User: The target is a NisI/SpaI family lantibiotic immunity lipoprotein from Bacillales.

Target sequence: MKYFSYFYCFLLIFLLIGCNSSSSWAFQFVKYNNTHYIMTEEVLENNQLGEKLGEVKYDLNKEQDSKELSSNIYPVGTKIYAINNLDTSKAIAVVNEEGKIIKLVAEN

Starting minibinder: SLRRKIEELIEILKGKDPRLEHLLRRLEVLLEKLEEKMAEAGGDERLIEILRIQYVINEKQVDEIIKKVN

Here is the predicted structure of the unmutated complex.
């Protein structure tokens, strides 16, 4: 009967491992500097844009492990910017195909 | 429903605007994931609120596409 107790402990650990879901994948994101930045409703003005940080390189069409500079919503080539007077560790901006500047906030 | 709106827009845009069609198919996939997570949230009120905000963002993006089609 002792191995049944070990078996239950093993199953509980296995269930915990299986729950590492990617809840961020339900969100619209851009991965920058190994961090997912999540879409917000905030539209910025052009004078709030800082330096160019890069651009989207991978367009993910289904749930998968994300790479640096990937997005599940923005196409390859979407430009990524810092926001003036705001730390990039907290938020970044992208310019969408319409030219609107959208704030994304770091997922913590 | 929002998914029915997306499917109708895809049919309208099929063969006419590949970029908007692609975007709509992405929004469809994301909305399915979002609905799945909302059903799994249980009583986690903070998670539900975050998911609801993301749902509104998706709705607004669909509404913007509707304006372009008109």
């Amino acid at each position: 009967m002792k191995y049944f107790s070990y078996f239950y402990c093993f199953l509980l650990i296995f269930l915990l491992i299986g729950c590492n879901s990617s809840s961020s994948w339900a969100f619209q994101f851009v991965k920058y500097n190994n961090t997912h930045y999540i879409m917000t409703e905030e539209v910025l003005e052009n004078n709030q844009l800082g330096e160019k940080l890069g651009e989207v390189k991978y367009d993910l069409n289904k749930e998968q492990d994300s790479k640096e500079l990937s997005s599940n919503i923005y196409p390859v080539g979407t430009k990524i910017y810092a926001i003036n007077n705001l730390d990039t560790s907290k938020a970044i901006a992208v310019v969408n195909e319409e030219g609107k500047i959208i704030k994304l906030v770091a997922e913590n | 429903s929002l998914r029915r709106k997306i499917e109708e827009l895809i049919e309208i845009l099929k063969g006419k605007d590949p970029r908007l069609e692609h975007l709509l198919r992405r929004l469809e996939v994301l909305l399915e994931k979002l609905e799945e997570k909302m059903a799994e949230a249980g009583g986690d009120e903070r998670l539900i609120e975050i998911l609801r905000i993301q749902y509104v963002i998706n709705e607004k993006q669909v509404d913007e596409i509707i304006k372009k089609v008109n």

All structures and binding changes here are computer predictions, not laboratory measurements. What happens with L30I and I50R in the binder?

Reply: Predicted binding is greatly improved, and this variant becomes the baseline. On helix 3, R50 keeps isoleucine's contact with target F27 and adds a salt bridge to target E107. Arginine suits such a spot, with a hydrocarbon stem for the ring and a positive tip for the acid. On helix 2, I30 still touches target Q28, N72 and I73, but loses leucine's contact with W25. The salt bridge is a plausible source of the gain, though the two mutations are not separated.

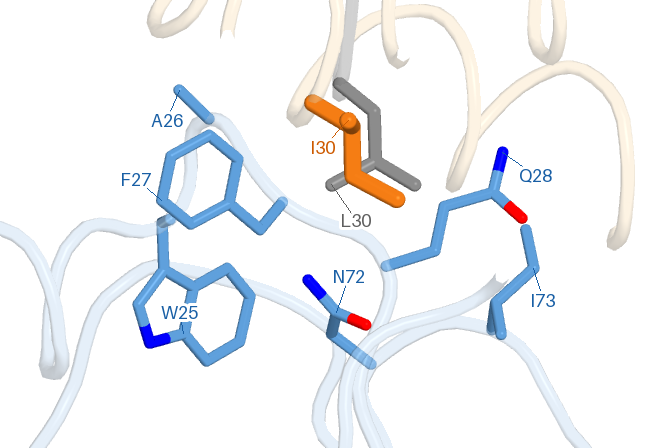
L30I with target W25, A26, F27, Q28, N72 and I73, showing the old side chain in gray, the new in orange and target residues in blue. Dashes in these pictures mark polar contacts in a single prediction; the discussion ignores those that don't recur across predictions.

User: What about R26L with L34K?

Reply: They sharply reduce predicted binding, leaving no reliable placement for the binder. In the baseline, R26 on helix 2 forms a salt bridge with target D59 and a hydrogen bond to the backbone of target L60, and leucine can supply neither. L34K also puts a charge where leucine rests against the small, nonpolar target A26. Either could be responsible.

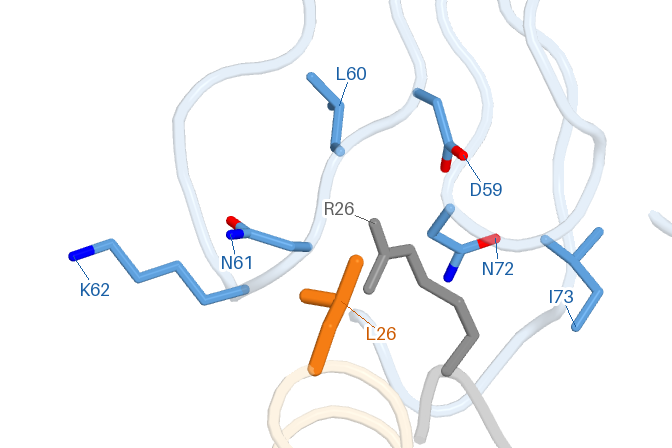
R26L overlaid on the baseline pose, near target D59, L60 and N61.

User: And L47Q with Q54V, on helix 3?

Reply: Predicted binding is greatly reduced, and how the variant sits is uncertain. Binder Q54 lies against target F27 and hydrogen-bonds to the target backbone at Q28 and M39, bonds a valine side chain cannot make. Binder L47 has no consistent target contact, but replacing it might disturb the binder's own packing.

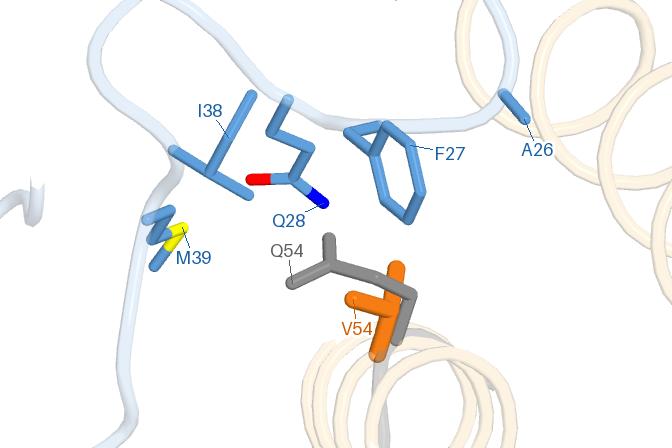
Q54V beside target F27, Q28 and M39.

User: What does I30S do alone?

Reply: It brings a large reduction in predicted binding. Isoleucine fits against target Q28, N72 and I73, whereas serine instead hydrogen-bonds to the backbone of target A26. Other contacts shift too, and binder Q54 loses its bond to target M39. The small polar side chain seems a poor substitute for nonpolar bulk here.

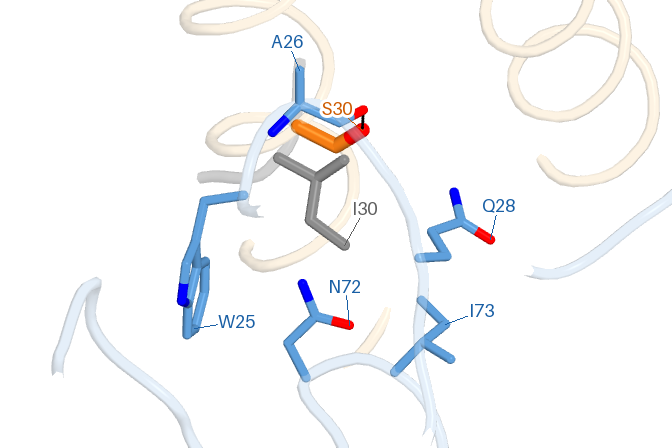
I30S among target A26, Q28, N72 and I73.

User: How does K14R fare?

Reply: Predicted binding is essentially unchanged, so the baseline keeps K14. This position lies in a binder loop, where neither side chain keeps contact with the target, and the swap preserves the positive charge.

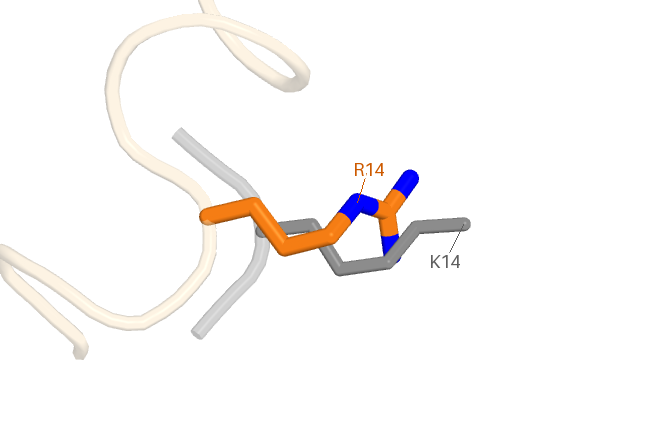
K14R, with no target residue close enough to draw.

User: What about R26P together with L51K?

Reply: Predicted binding is much reduced, with no dependable bound arrangement. Proline removes arginine's bonds to target D59 and L60 and, lacking a backbone amide hydrogen, may distort helix 2. On helix 3, L51K puts a charge where leucine meets the ring of target F27. Their separate effects are unknown.

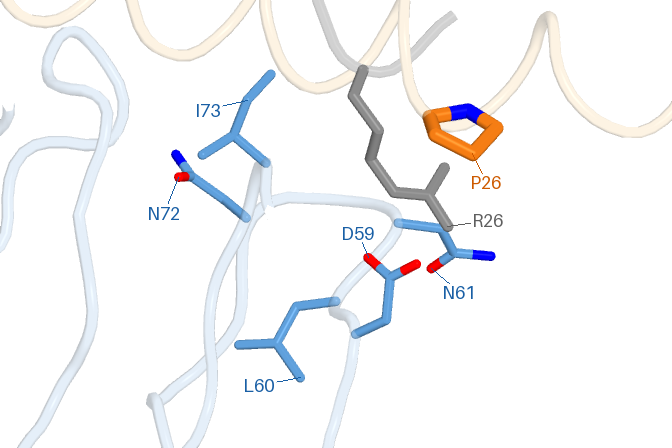
R26P overlaid on the baseline pose, near target D59, L60 and N61.

User: And R26K?

Reply: This improves predicted binding, and K26 joins I30 and R50 in the baseline. Lysine preserves the salt bridge to target D59 and the bond to the L60 backbone. Where arginine leans on target L60 and N61, lysine hydrogen-bonds to N61 and lies against N72 and I73. Binder H22 also gains a hydrogen bond to target N61. The slimmer side chain may fit this site better while delivering the same charge.

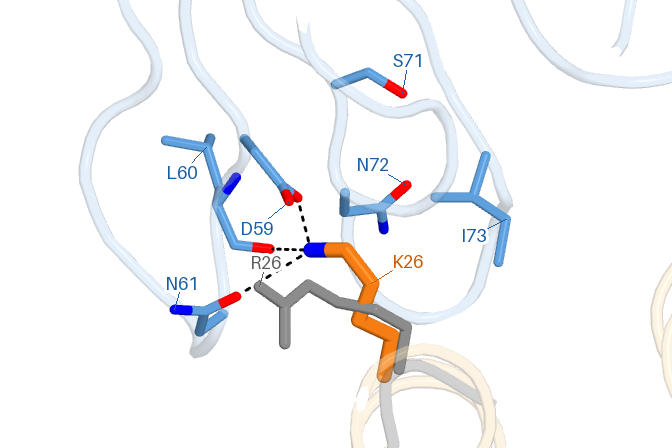
R26K with target D59, L60, N61, N72 and I73.

User: What happens when Q54V is paired with I57S?

Reply: Predicted binding is reduced. V54 still touches target F27 but loses glutamine's bonds to the Q28 and M39 backbone. Binder I57 spans target M39, T40 and E41, while serine reaches only E41, to which it hydrogen-bonds. Both losses could matter. This variant does retain a defined placement, hinting that L47Q contributes to the earlier Q54V variant's result, although the baselines differ.

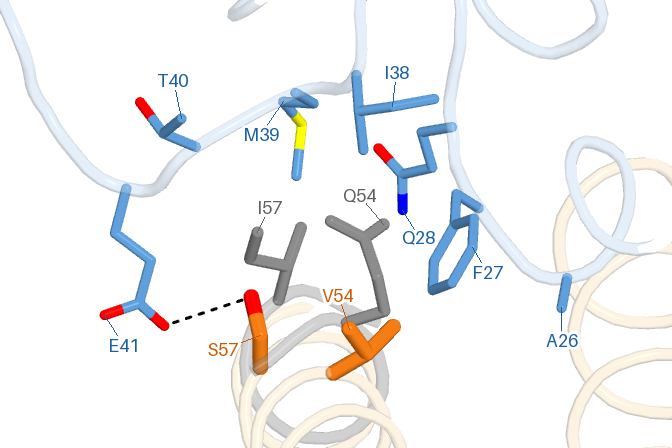
Q54V and I57S with target F27, Q28, M39, T40 and E41.

User: How about N58L, on helix 3?

Reply: It leaves predicted binding about the same, and N58 stays. Asparagine hydrogen-bonds to target Q28, whereas leucine only grazes it. That bond appears dispensable, or its loss is offset by shifts elsewhere, such as a new bond from binder K26 to the backbone of target N72.

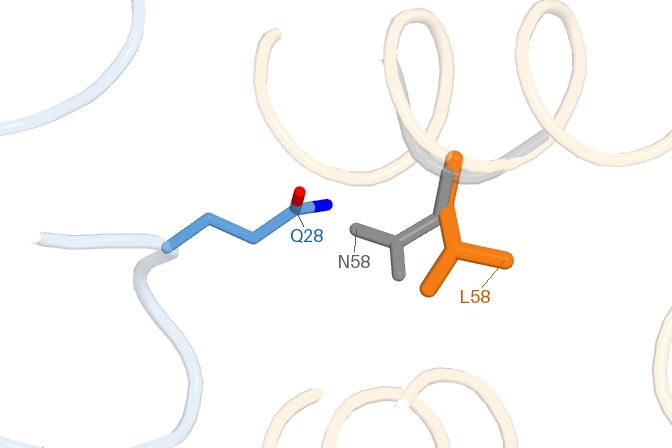
N58L beside target Q28.

User: What do K33S and K37Y do?

Reply: Together they strongly reduce predicted binding, and the binder's position becomes uncertain. Both sit on helix 2. Binder K33 rests against target W25 and A26 and pairs with E63, while binder K37 hydrogen-bonds to target S21 and touches S23 and A26. Serine lacks the reach and charge of lysine, and tyrosine's rigid ring may fit poorly along the serine-rich stretch.

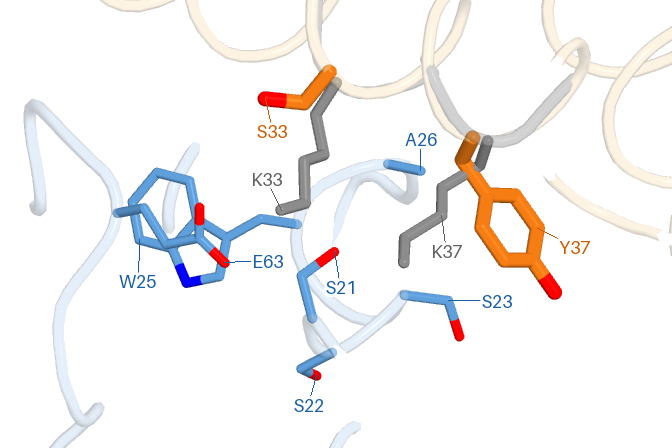
K33S and K37Y overlaid on the baseline pose, near target S21, S23, W25, A26 and E63.

User: And K37L with L51D?

Reply: Predicted binding is again greatly reduced, without a trustworthy model of the complex. Leucine cannot reproduce K37's hydrogen bonds to target S21. Aspartate replaces a nonpolar contact with target F27 by a charge that is costly to shield from water. Either change might suffice.

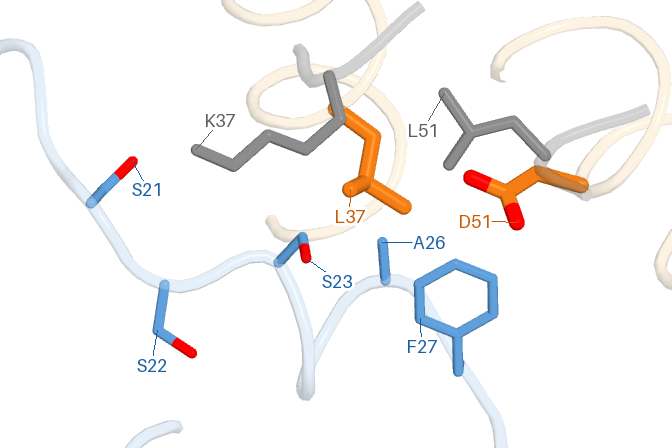
K37L and L51D overlaid on the baseline pose, near target S21, S23, A26 and F27.

User: What if K37L comes with N58E?

Reply: The reduction in predicted binding is large here too, and no clear placement emerges. K37's hydrogen-bonding group is gone, and glutamate puts a charge where N58 bonds to target Q28. Since position 58 tolerates leucine, suspicion falls on K37L, but glutamate could carry its own penalty.

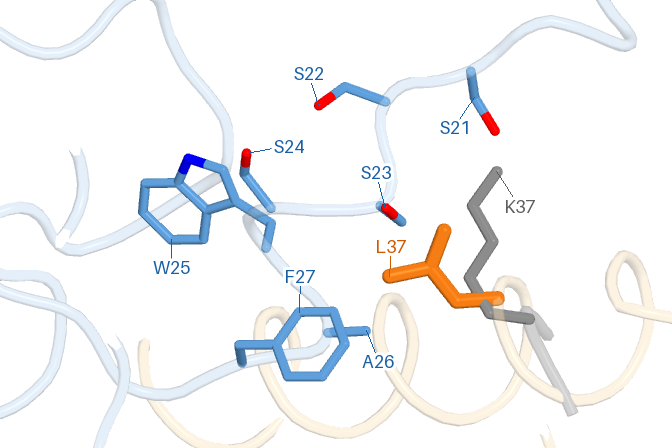
K37L overlaid on the baseline pose, along target S21 through F27.

User: What about K37T by itself?

Reply: This mutation alone greatly reduces predicted binding and leaves the bound arrangement unresolved. Threonine can hydrogen-bond, but it is short, uncharged and less favorable in a helix. Lysine's reach toward target S21, S23 and A26, or its charge, may be what matters, which would also fit the leucine and tyrosine variants.

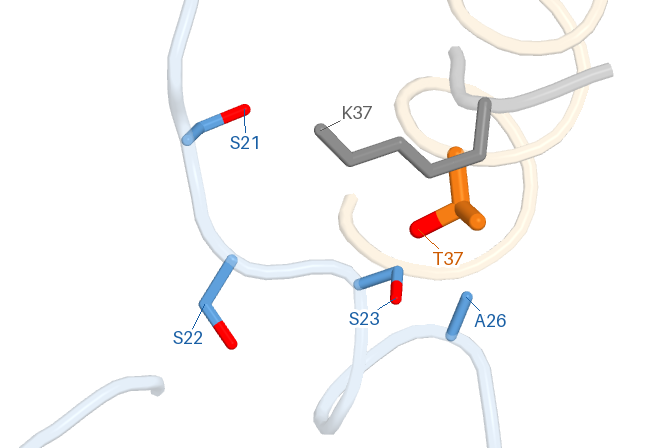
K37T overlaid on the baseline pose, near target S21, S22, S23 and A26.

User: How do H22Y and L34I fare, on helix 2?

Reply: Predicted binding is improved, and both mutations enter the baseline. Histidine hydrogen-bonds to target D59 and N61; tyrosine keeps the D59 bond and lies against both residues. I34 touches target A26 just as leucine does. Binder K26 also adjusts, gaining a bond to the target N72 backbone while losing its N61 bond and I73 contact. Tyrosine's broader ring may explain the gain, but L34I could contribute.

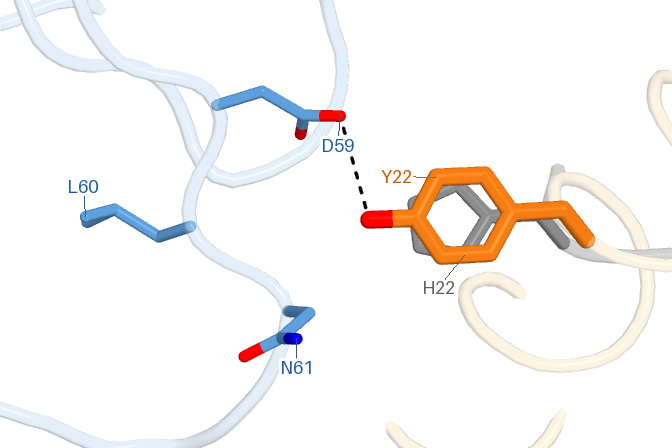
H22Y with target D59, L60 and N61.

User: What about V29N with Q61R?

Reply: The pair reduces predicted binding. On helix 2, position 29 trades a nonpolar contact with target W25 for a hydrogen bond to the backbone of target N61. On helix 3, position 61 trades a hydrogen bond to target Q28 for a salt bridge with target E97. The new polar contacts apparently do not repay what is lost, though the cost cannot be assigned to either mutation.

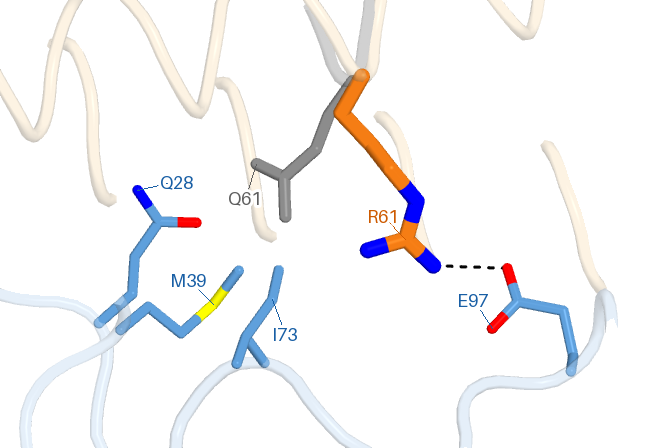
Q61R with target Q28, M39, I73 and E97.

User: And E40S?

Reply: Predicted binding is effectively unchanged, and the baseline keeps E40. Neither glutamate nor serine at this helix 2 position engages the target consistently, so no lasting contact is gained or lost.

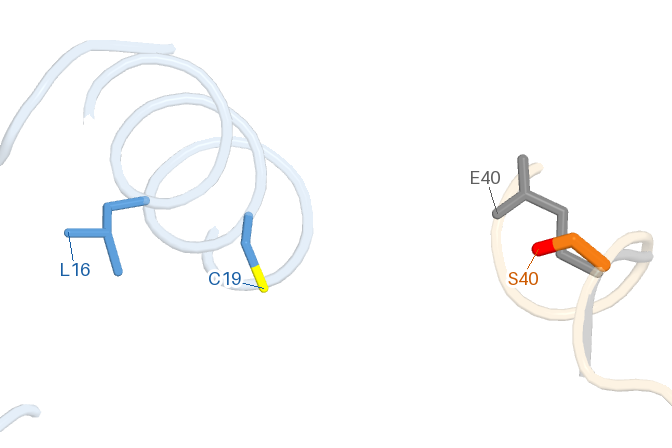
E40S with target L16 and C19.

User: What does K26F do?

Reply: Predicted binding is severely reduced, and the binder cannot be placed reliably. Phenylalanine has no charge for target D59 and no side-chain donor for the target backbone at L60 and N72. As the leucine variant also suggests, nonpolar bulk seems unable to replace those interactions.

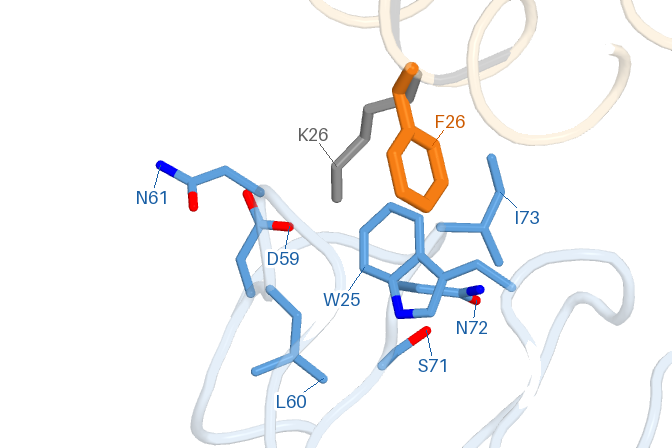
K26F overlaid on the baseline pose, near target D59, L60, N61 and N72.

User: How about E40Q?

Reply: There is no appreciable change in predicted binding, so the baseline stands. Glutamine, like glutamate, finds no steady partner on the target. Together with E40S, this suggests that the charge here matters little.

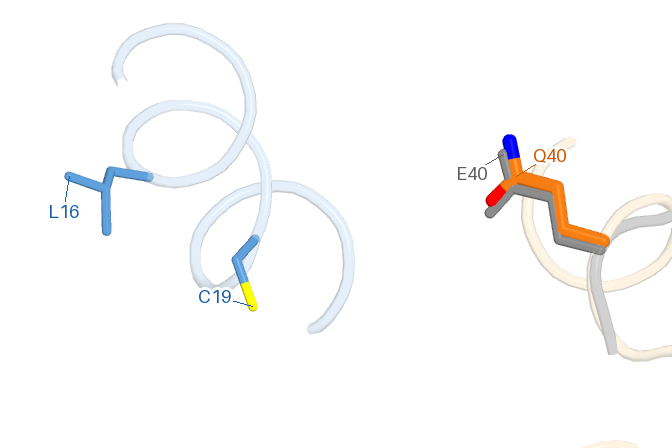
E40Q with target L16 and C19.

User: And K26G with K60R?

Reply: Predicted binding is greatly reduced. Glycine loses lysine's salt bridge and backbone bonds, and only brushes target N61, N72 and I73. On helix 3, R60 preserves the salt bridge to target E41. Elsewhere, binder R50 loses its pairing with target E107, and binder Q54 its bond to target Q28. K26G is the likelier cause given the other variants at 26, though K60R is not tested alone.

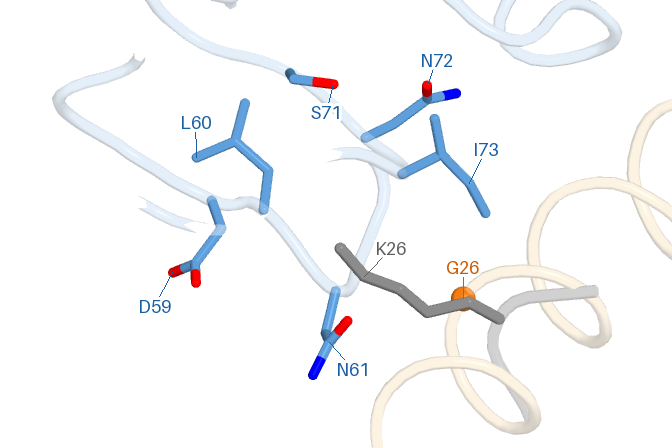
K26G with target D59, L60, N61, N72 and I73.

User: Which design comes out best, and what does this target want from a binder?

Reply: The best carries H22Y, R26K, L30I, L34I and I50R, and its predicted binding is greatly improved over the start, with a confidently modelled interface.

Its sequence is: SLRRKIEELIEILKGKDPRLEYLLRKLEVILEKIEEKMAEAGGDERLIERLRIQYVINEKQVDEIIKKVN

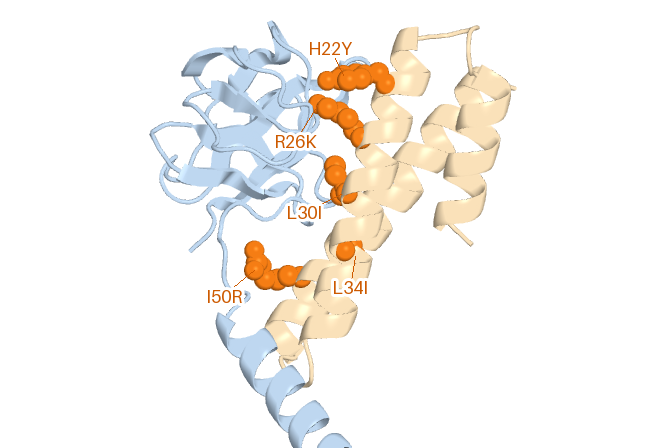
The final complex, with the target in pale blue, the binder in pale orange and side chains that differ from the start as orange spheres.

On binder helix 2, the predictions favor a positive side chain at 26 that reaches target D59 and the nearby backbone, with lysine ahead of arginine. They favor nonpolar bulk at 30, against target Q28. They also favor lysine at 37, although it is not among the final model's steady contacts, so contacts alone may not explain its importance. Evidence from paired mutations supports Y22 against target D59 and N61, V29 and I34 against target W25 and A26 respectively, and K33 opposite target E63.

On helix 3, again judging from paired mutations, the favored arrangement surrounds target F27 with binder R50, L51 and Q54. R50 also reaches target E107, and Q54 bonds to the target backbone. Binder I57 covers target M39 through E41, and binder Q61 bonds to target Q28. Binder K60 and K68 pair with target E41 and E98, though the need for those charges is untested.

The predictions disfavor removing the charge at 26, shrinking 30 to serine or replacing K37, and less certainly putting a charge at 51 or valine at 54. The swaps tried at binder positions 14, 40 and 58 make little difference. A new hydrogen bond or salt bridge is no assurance of better predicted binding when it comes at the expense of existing packing.